Biochemist: The target is a GYD domain-containing protein from candidate-phyla bacteria: MIFVSTLEIIPGNTDKALELVKKVVPPEDIKILHFLQMFGKPDFYLIFEAPNEEKAMDFILEFSPFLESSTQLGVPVEEL

The starting design is a 68-residue minibinder: GLQLREVRIVEDDNGITYVDLDFKDEENGRRVSFQLPKSYLSVMKVVEDEDNRIVTFTSSGREYVVPK

Structure prediction before any mutation:
Amino acid sequence: MIFVSTLEIIPGNTDKALELVKKVVPPEDIKILHFLQMFGKPDFYLIFEAPNEEKAMDFILEFSPFLESSTQLGVPVEEL
Amino acid sequence: GLQLREVRIVEDDNGITYVDLDFKDEENGRRVSFQLPKSYLSVMKVVEDEDNRIVTFTSSGREYVVPK
């Protein structure tokens, strides 16, 4: 399953958020497809593959100390 | 862990319906949200008590308590 997350740095936490993002290591069953720092908002886009929504939720929780997030399940257009 | 704050059924401007799950990270108080297909309603069990709704994902048995 492919998920698209937007991440926004919580004000006052920029250095910690950047450190966390740069150091993140996905669990074995999570594959990061793209992880982008944006010019403008949101602060980051994260596109990743997970086996199910529970694994996706557990992974995205790792950013919560310094970032807020919104995650959407995506379907590749070629599979429509 | 994640505390589920709210479950909403949303129809976007294109007529596509999805389930919006609004979580809070219990450790840090940060917001975490998920948007899933409407079909996820069929795998969610909702039971209400005096002050809460209890949402269980039927595939895993994972349970979330939603304050009213």

How does it sit on the target?

Structural biologist: It has no reliable placement, so its contacts can't be assigned. All structures and binding outcomes here are computed, with no experiment behind them. Each mutant of the binder is compared with its parent, the best design so far.

Biochemist: Does F23E/D25E, in the binder's second strand, weaken the interaction?

Structural biologist: Yes, it is predicted to. The binder remains unplaced. Trading an aromatic ring for a charge may cost hydrophobic packing, but no contacts confirm that.

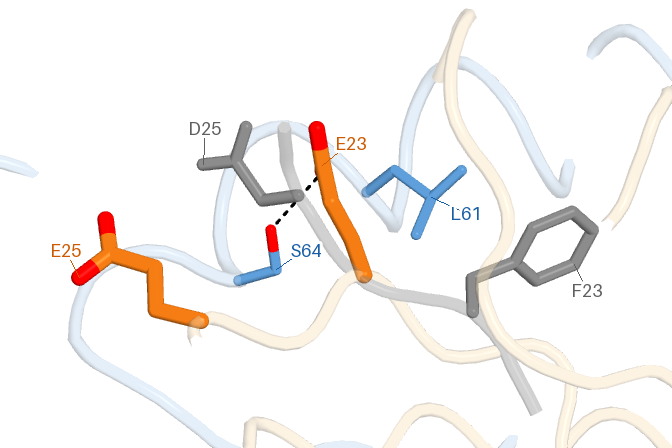
F23E/D25E near target L61 and S64, with the parent overlaid on the mutant's pose, old side chains gray, new ones orange and target residues blue. Only one of the repeated predictions is pictured each time, with dashes for its possible hydrogen bonds; the discussion ignores those that don't recur across predictions.

Biochemist: Give me a verdict on G1I/R30E, at the N-terminus and in the third strand: tighter, looser or the same?

Structural biologist: Looser, as modelled. The pair adds a hydrophobic side chain and reverses a charge, but without a settled pose I can't blame either.

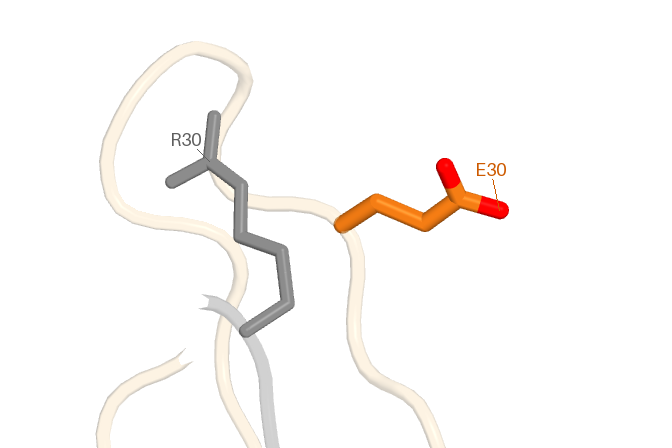
R30E, with the parent overlaid on the mutant's pose and no target residue near enough to draw.

Biochemist: Would R30H/R31E, both in the third strand, be worth keeping?

Structural biologist: No, predicted binding declines. Two positive charges go and a negative one arrives, though the placement is too uncertain to say whether that matters.

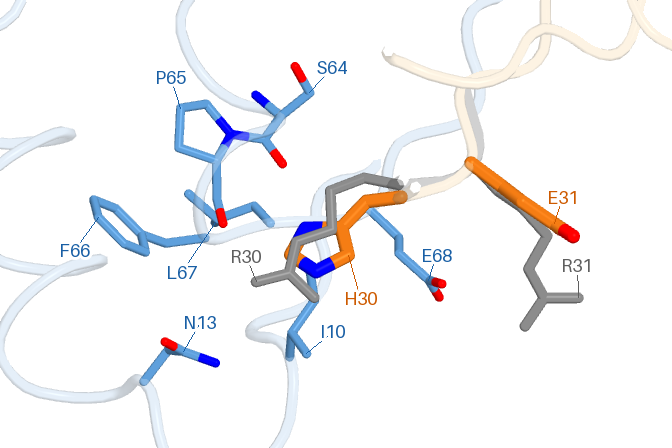
R30H/R31E with target I10, N13 and S64 through E68.

Biochemist: Should I worry about R30F/Y64T, in the third and sixth strands?

Structural biologist: Yes, binding is predicted to worsen. One strand gains a ring and the other loses one, with no dependable interface to explain the result.

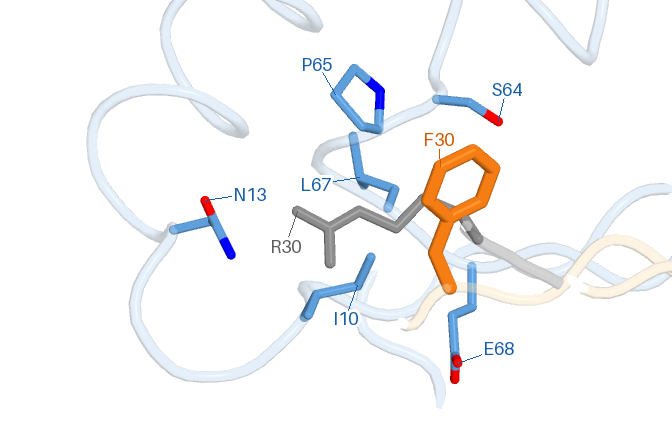
R30F with target I10, N13, S64, P65, L67 and E68.

Biochemist: Is R31H alone bad news?

Structural biologist: Yes, computed binding suffers. Histidine is shorter than arginine and mostly uncharged, but the docking stays unresolved, and so does the cause.

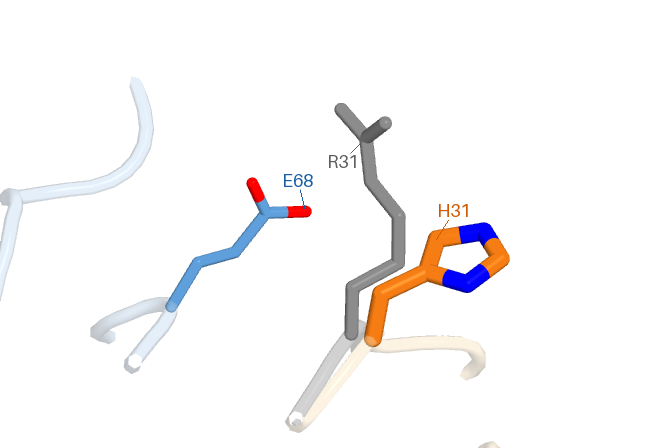
R31H beside target E68.

Biochemist: Does F34Y/F57L, in the third and fifth strands, improve binding?

Structural biologist: No, the prediction is worse, again without a clear pose. Tyrosine's hydroxyl could be costly to bury, though its effect can't be separated from the leucine's.

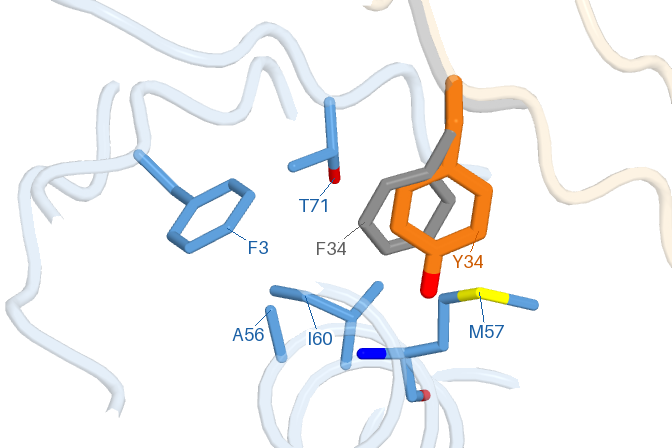
F34Y among target F3, A56, M57, I60 and T71.

Biochemist: Does the loop mutation Y40W weaken the interaction?

Structural biologist: Yes, the modelled interaction weakens. The larger ring leaves the binder unsettled, and I have no contacts to explain the loss.

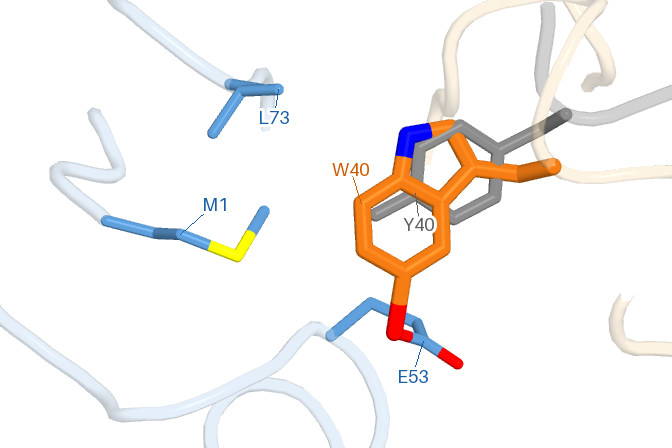
Y40W with target M1, E53 and L73.

Biochemist: Your verdict on R62P, in the sixth strand?

Structural biologist: Looser by prediction, and still unplaced. Proline removes both a positive charge and a backbone hydrogen-bond donor, so it may disturb the strand.

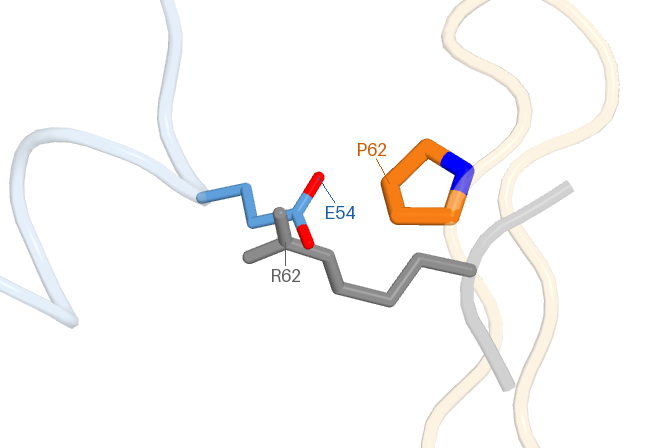
R62P near target E54, with the parent overlaid on the mutant's pose.

Biochemist: Would F23M, back in the second strand, be worth keeping?

Structural biologist: Yes, predicted binding improves greatly, and this becomes the parent. The binder now has a credible pose, with its M23 against target M57 on a helix. Flexible, nonpolar methionine may fit here in a way phenylalanine doesn't, without the charge that glutamate brings.

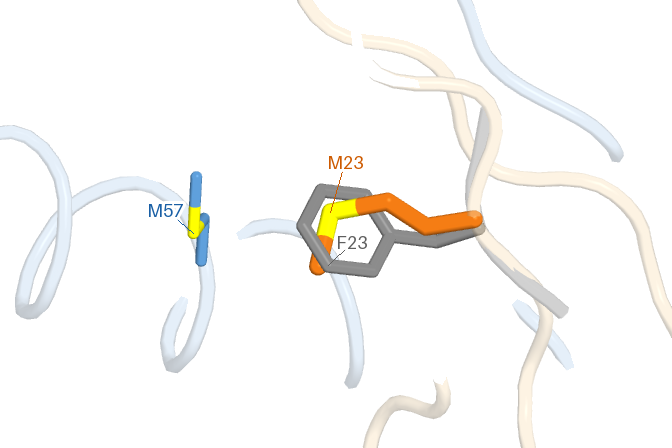
F23M beside target M57.

Biochemist: Should I be concerned about R30S/F57L?

Structural biologist: Binder R30 rests against target I10 and S64, while binder F57 only grazes target E53. No, predicted binding is about the same, so the parent stays. Binder S30 touches target S64 and hydrogen-bonds to its backbone, and binder L57 still just brushes target E53. Elsewhere, binder Q35 gains a hydrogen bond to target Q72 but loses those to target S70 and L73. The gains and losses may cancel.

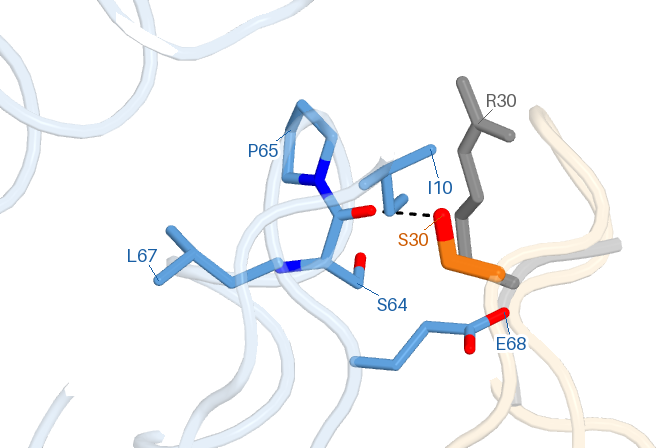
R30S with target I10, S64, P65, L67 and E68.

Biochemist: Is N28Q/F57L bad news?

Structural biologist: Binder N28, in a loop, skims target S64 and P65, and binder F57 has that faint contact with target E53. Yes, modelled binding suffers. The new glutamine lies against target P65 and the leucine against target E54, so the added contacts don't explain the decline.

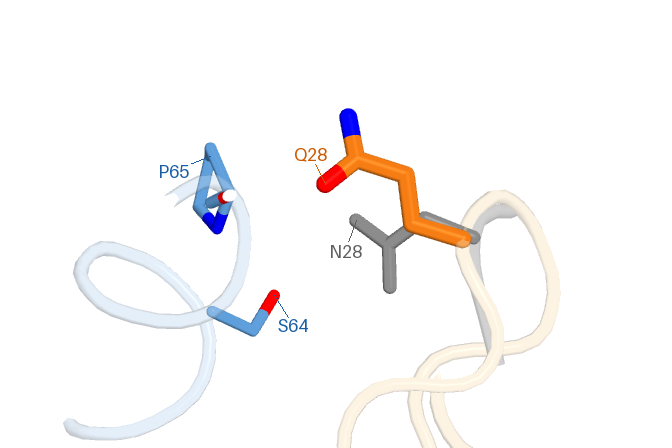
N28Q beside target S64 and P65.

Biochemist: Does R30A/V43N improve binding?

Structural biologist: Binder R30 touches target I10 and S64, while V43, in a binder loop, has no lasting partner. Yes, the prediction improves, and both mutations carry forward. Binder A30 keeps the contact with target S64. Binder N43 packs against target N52, makes a backbone hydrogen bond to target E53 and also hydrogen-bonds to target E54. An amide plausibly suits this acidic patch better than valine does, though neither mutation is tested alone.

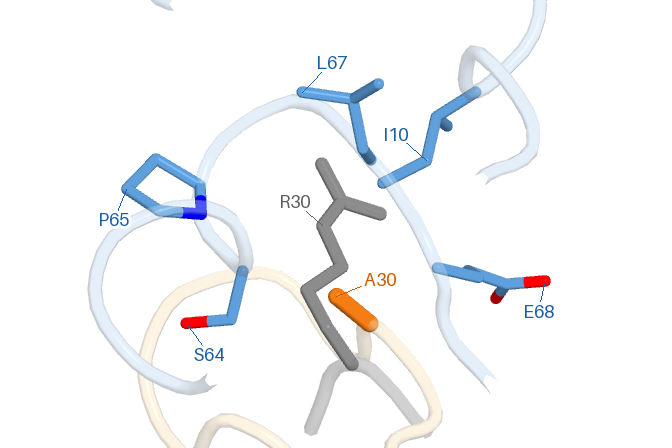
R30A with target I10, S64, P65, L67 and E68.

Biochemist: Does L2I/F34L weaken the interaction?

Structural biologist: Binder L2, near the N-terminus, leans on target L61, and binder F34 covers target M57, I60 and T71. Yes, the predicted interaction weakens sharply, and the pose becomes unreliable. Shrinking one hydrophobic side chain while reshaping another may leave this parent's interface underfilled.

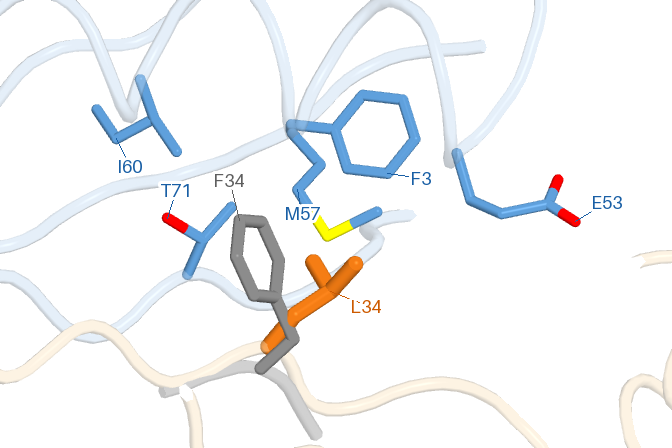
F34L among target F3, E53, M57, I60 and T71.

Biochemist: Tighter, looser or the same for A30L/L36N?

Structural biologist: Toward opposite ends of the third strand, binder A30 meets target S64 and binder L36 meets target F3. Far looser, as computed, with no trustworthy placement. Asparagine may be too polar beside that target ring, or leucine may fit poorly at position 30.

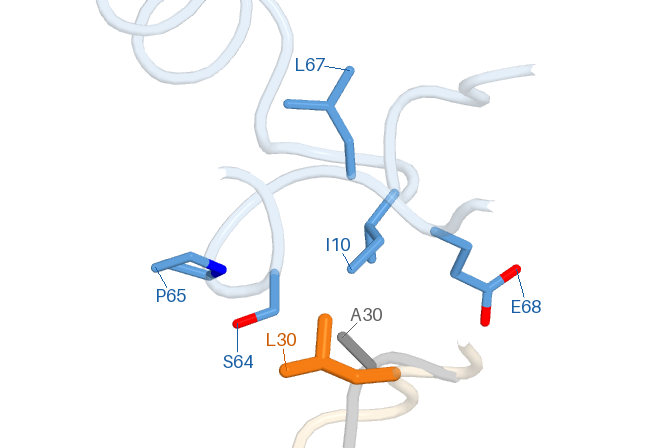
A30L with target I10, S64, P65, L67 and E68.

Biochemist: Would M23W/F34L be worth adopting?

Structural biologist: Binder M23 contacts target M57, and binder F34 contacts target M57, I60 and T71. Yes, predicted binding improves, making this the parent. Binder W23 spans target M57 and L61, while binder L34 keeps the phenylalanine's partners. Binder V32 picks up target I60, although binder D25 loses its hydrogen bond to target S64.

Since F34L fares badly alongside L2I, the broad indole may be supplying packing that leucine can't. It also suggests that the original F23 isn't simply too big.

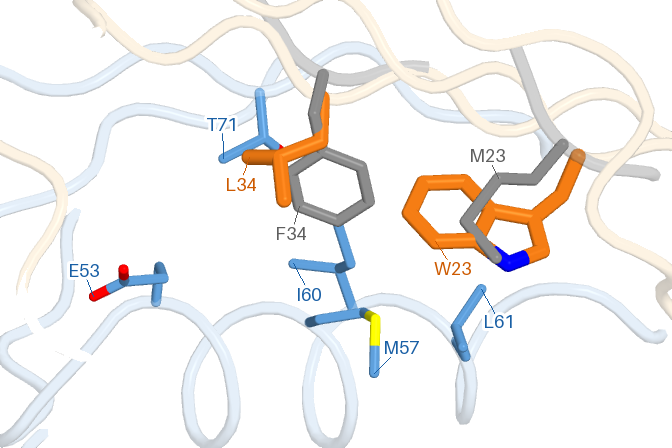
M23W/F34L with target E53, M57, I60, L61 and T71.

Biochemist: Should R31L worry me?

Structural biologist: Binder R31 uses its backbone to hydrogen-bond with target E68 and the backbone of target S69. Yes, binding is predicted to worsen greatly, and the defined pose is lost. Leucine could make the same backbone bonds, so those don't explain it. With histidine also unfavorable in the starting design, I suspect a long, positive side chain suits the neighborhood of target E68.

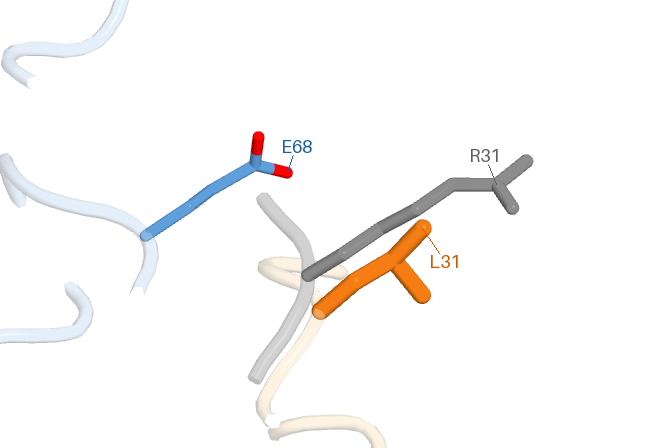
R31L beside target E68.

Biochemist: Is L2I/S33T bad news?

Structural biologist: Binder L2 now touches target S64. Binder S33 pairs its backbone with target S69 and T71 and hydrogen-bonds to target S70. No, it's good news: predicted binding rises, and both mutations are kept. Binder I2 reaches target L61 as well as S64, and binder T33 preserves the serine's bonds. Binder Q35 gains a backbone bond with target L73, while binder L34 exchanges target I60 for F3.

Threonine favors strands and may steady the pairing, but isoleucine could contribute too. This design contains the L2I/F34L pair that fares so poorly with M23 and S33, so the surrounding binder residues evidently matter.

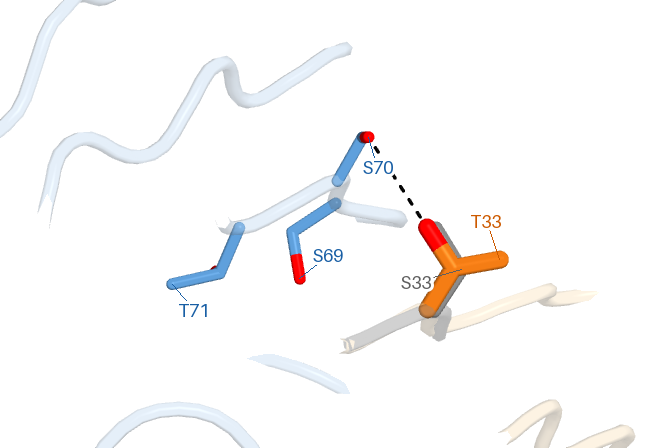
S33T alongside target S69, S70 and T71.

Biochemist: Does V10L/S59E improve binding?

Structural biologist: Binder V10, in the first strand, has no consistent target contact, and binder S59, in a loop, hydrogen-bonds to target E54. No, modelled binding is much worse, without a dependable pose. Glutamate probably repels target E54, though the larger leucine might also disturb the binder's fold.

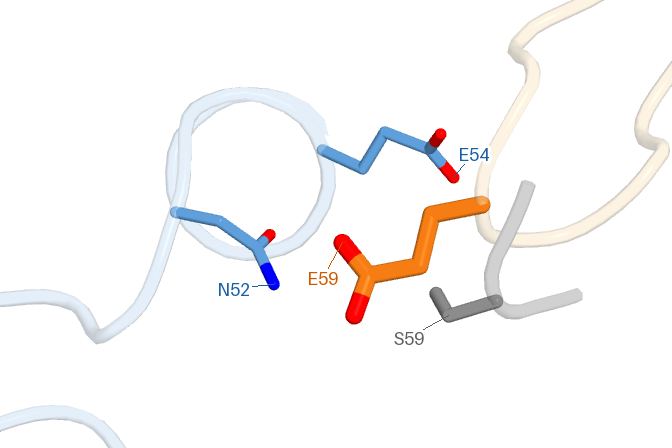
S59E near target N52 and E54.

Biochemist: Does N28T/T58P weaken the interaction?

Structural biologist: Both sit in binder loops: N28 hydrogen-bonds to the backbone of target P65, while T58 has no regular target partner. Yes, the predicted interaction weakens severely, and the placement turns uncertain. Threonine may miss that bond, or proline may distort the loop carrying binder S59 toward target E54.

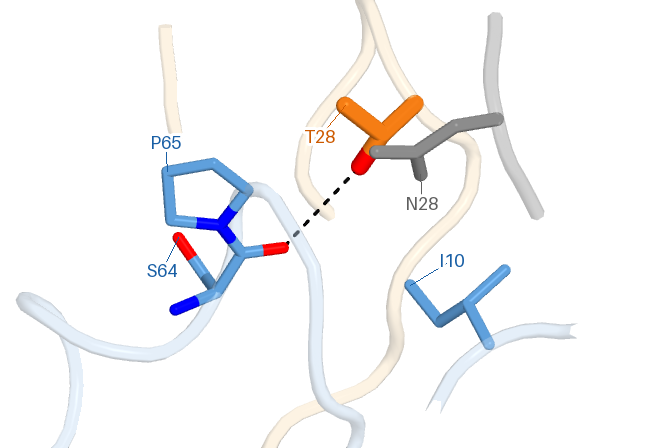
N28T with target I10, S64 and P65.

Biochemist: Which design comes out best overall?

Structural biologist: The one carrying L2I/F23W/R30A/S33T/F34L/V43N relative to the start. Its predicted binding is far better, and its interface is modelled with confidence. Its sequence is: GIQLREVRIVEDDNGITYVDLDWKDEENGARVTLQLPKSYLSNMKVVEDEDNRIVTFTSSGREYVVPK

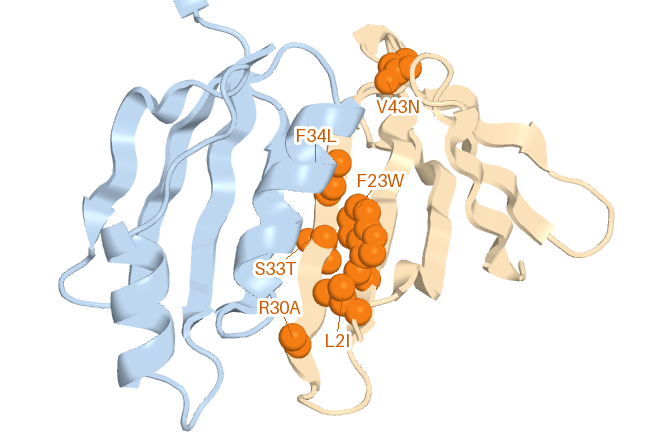
The final complex, with the target pale blue, the binder pale orange and side chains that differ from the start as orange spheres.

Biochemist: So what does this target want from a binder?

Structural biologist: The predictions favor a strand that pairs with the target's own, here through the backbones of binder R31, T33 and Q35 against target S69, T71 and L73. Arginine is preferred at binder position 31, and a small hydroxyl side chain at 33 reaches target S70.

Beside that pairing, they favor hydrophobic cover. Binder I2, W23, V32 and L34 together pack against target F3, M57, I60 and L61, with position 23 giving the clearest evidence from a single mutation. Binder P37 and Y40 cover target L73, and alanine suffices at binder position 30.

The target's acidic patch is best met by hydrogen-bond donors and positive charge. The binder backbone from 42 to 44 bonds to target E53, binder N43, S59 and S60 bond to target E54, and binder R62 forms salt bridges with target E54 and D58.

The predictions disfavor histidine or leucine at binder position 31, tryptophan at 40 and proline at 62. On evidence from paired mutations only, they also caution against glutamate at 23 or 59, asparagine at 36, bulky replacements at 30, proline at 58, and shrinking 34 without compensating bulk nearby.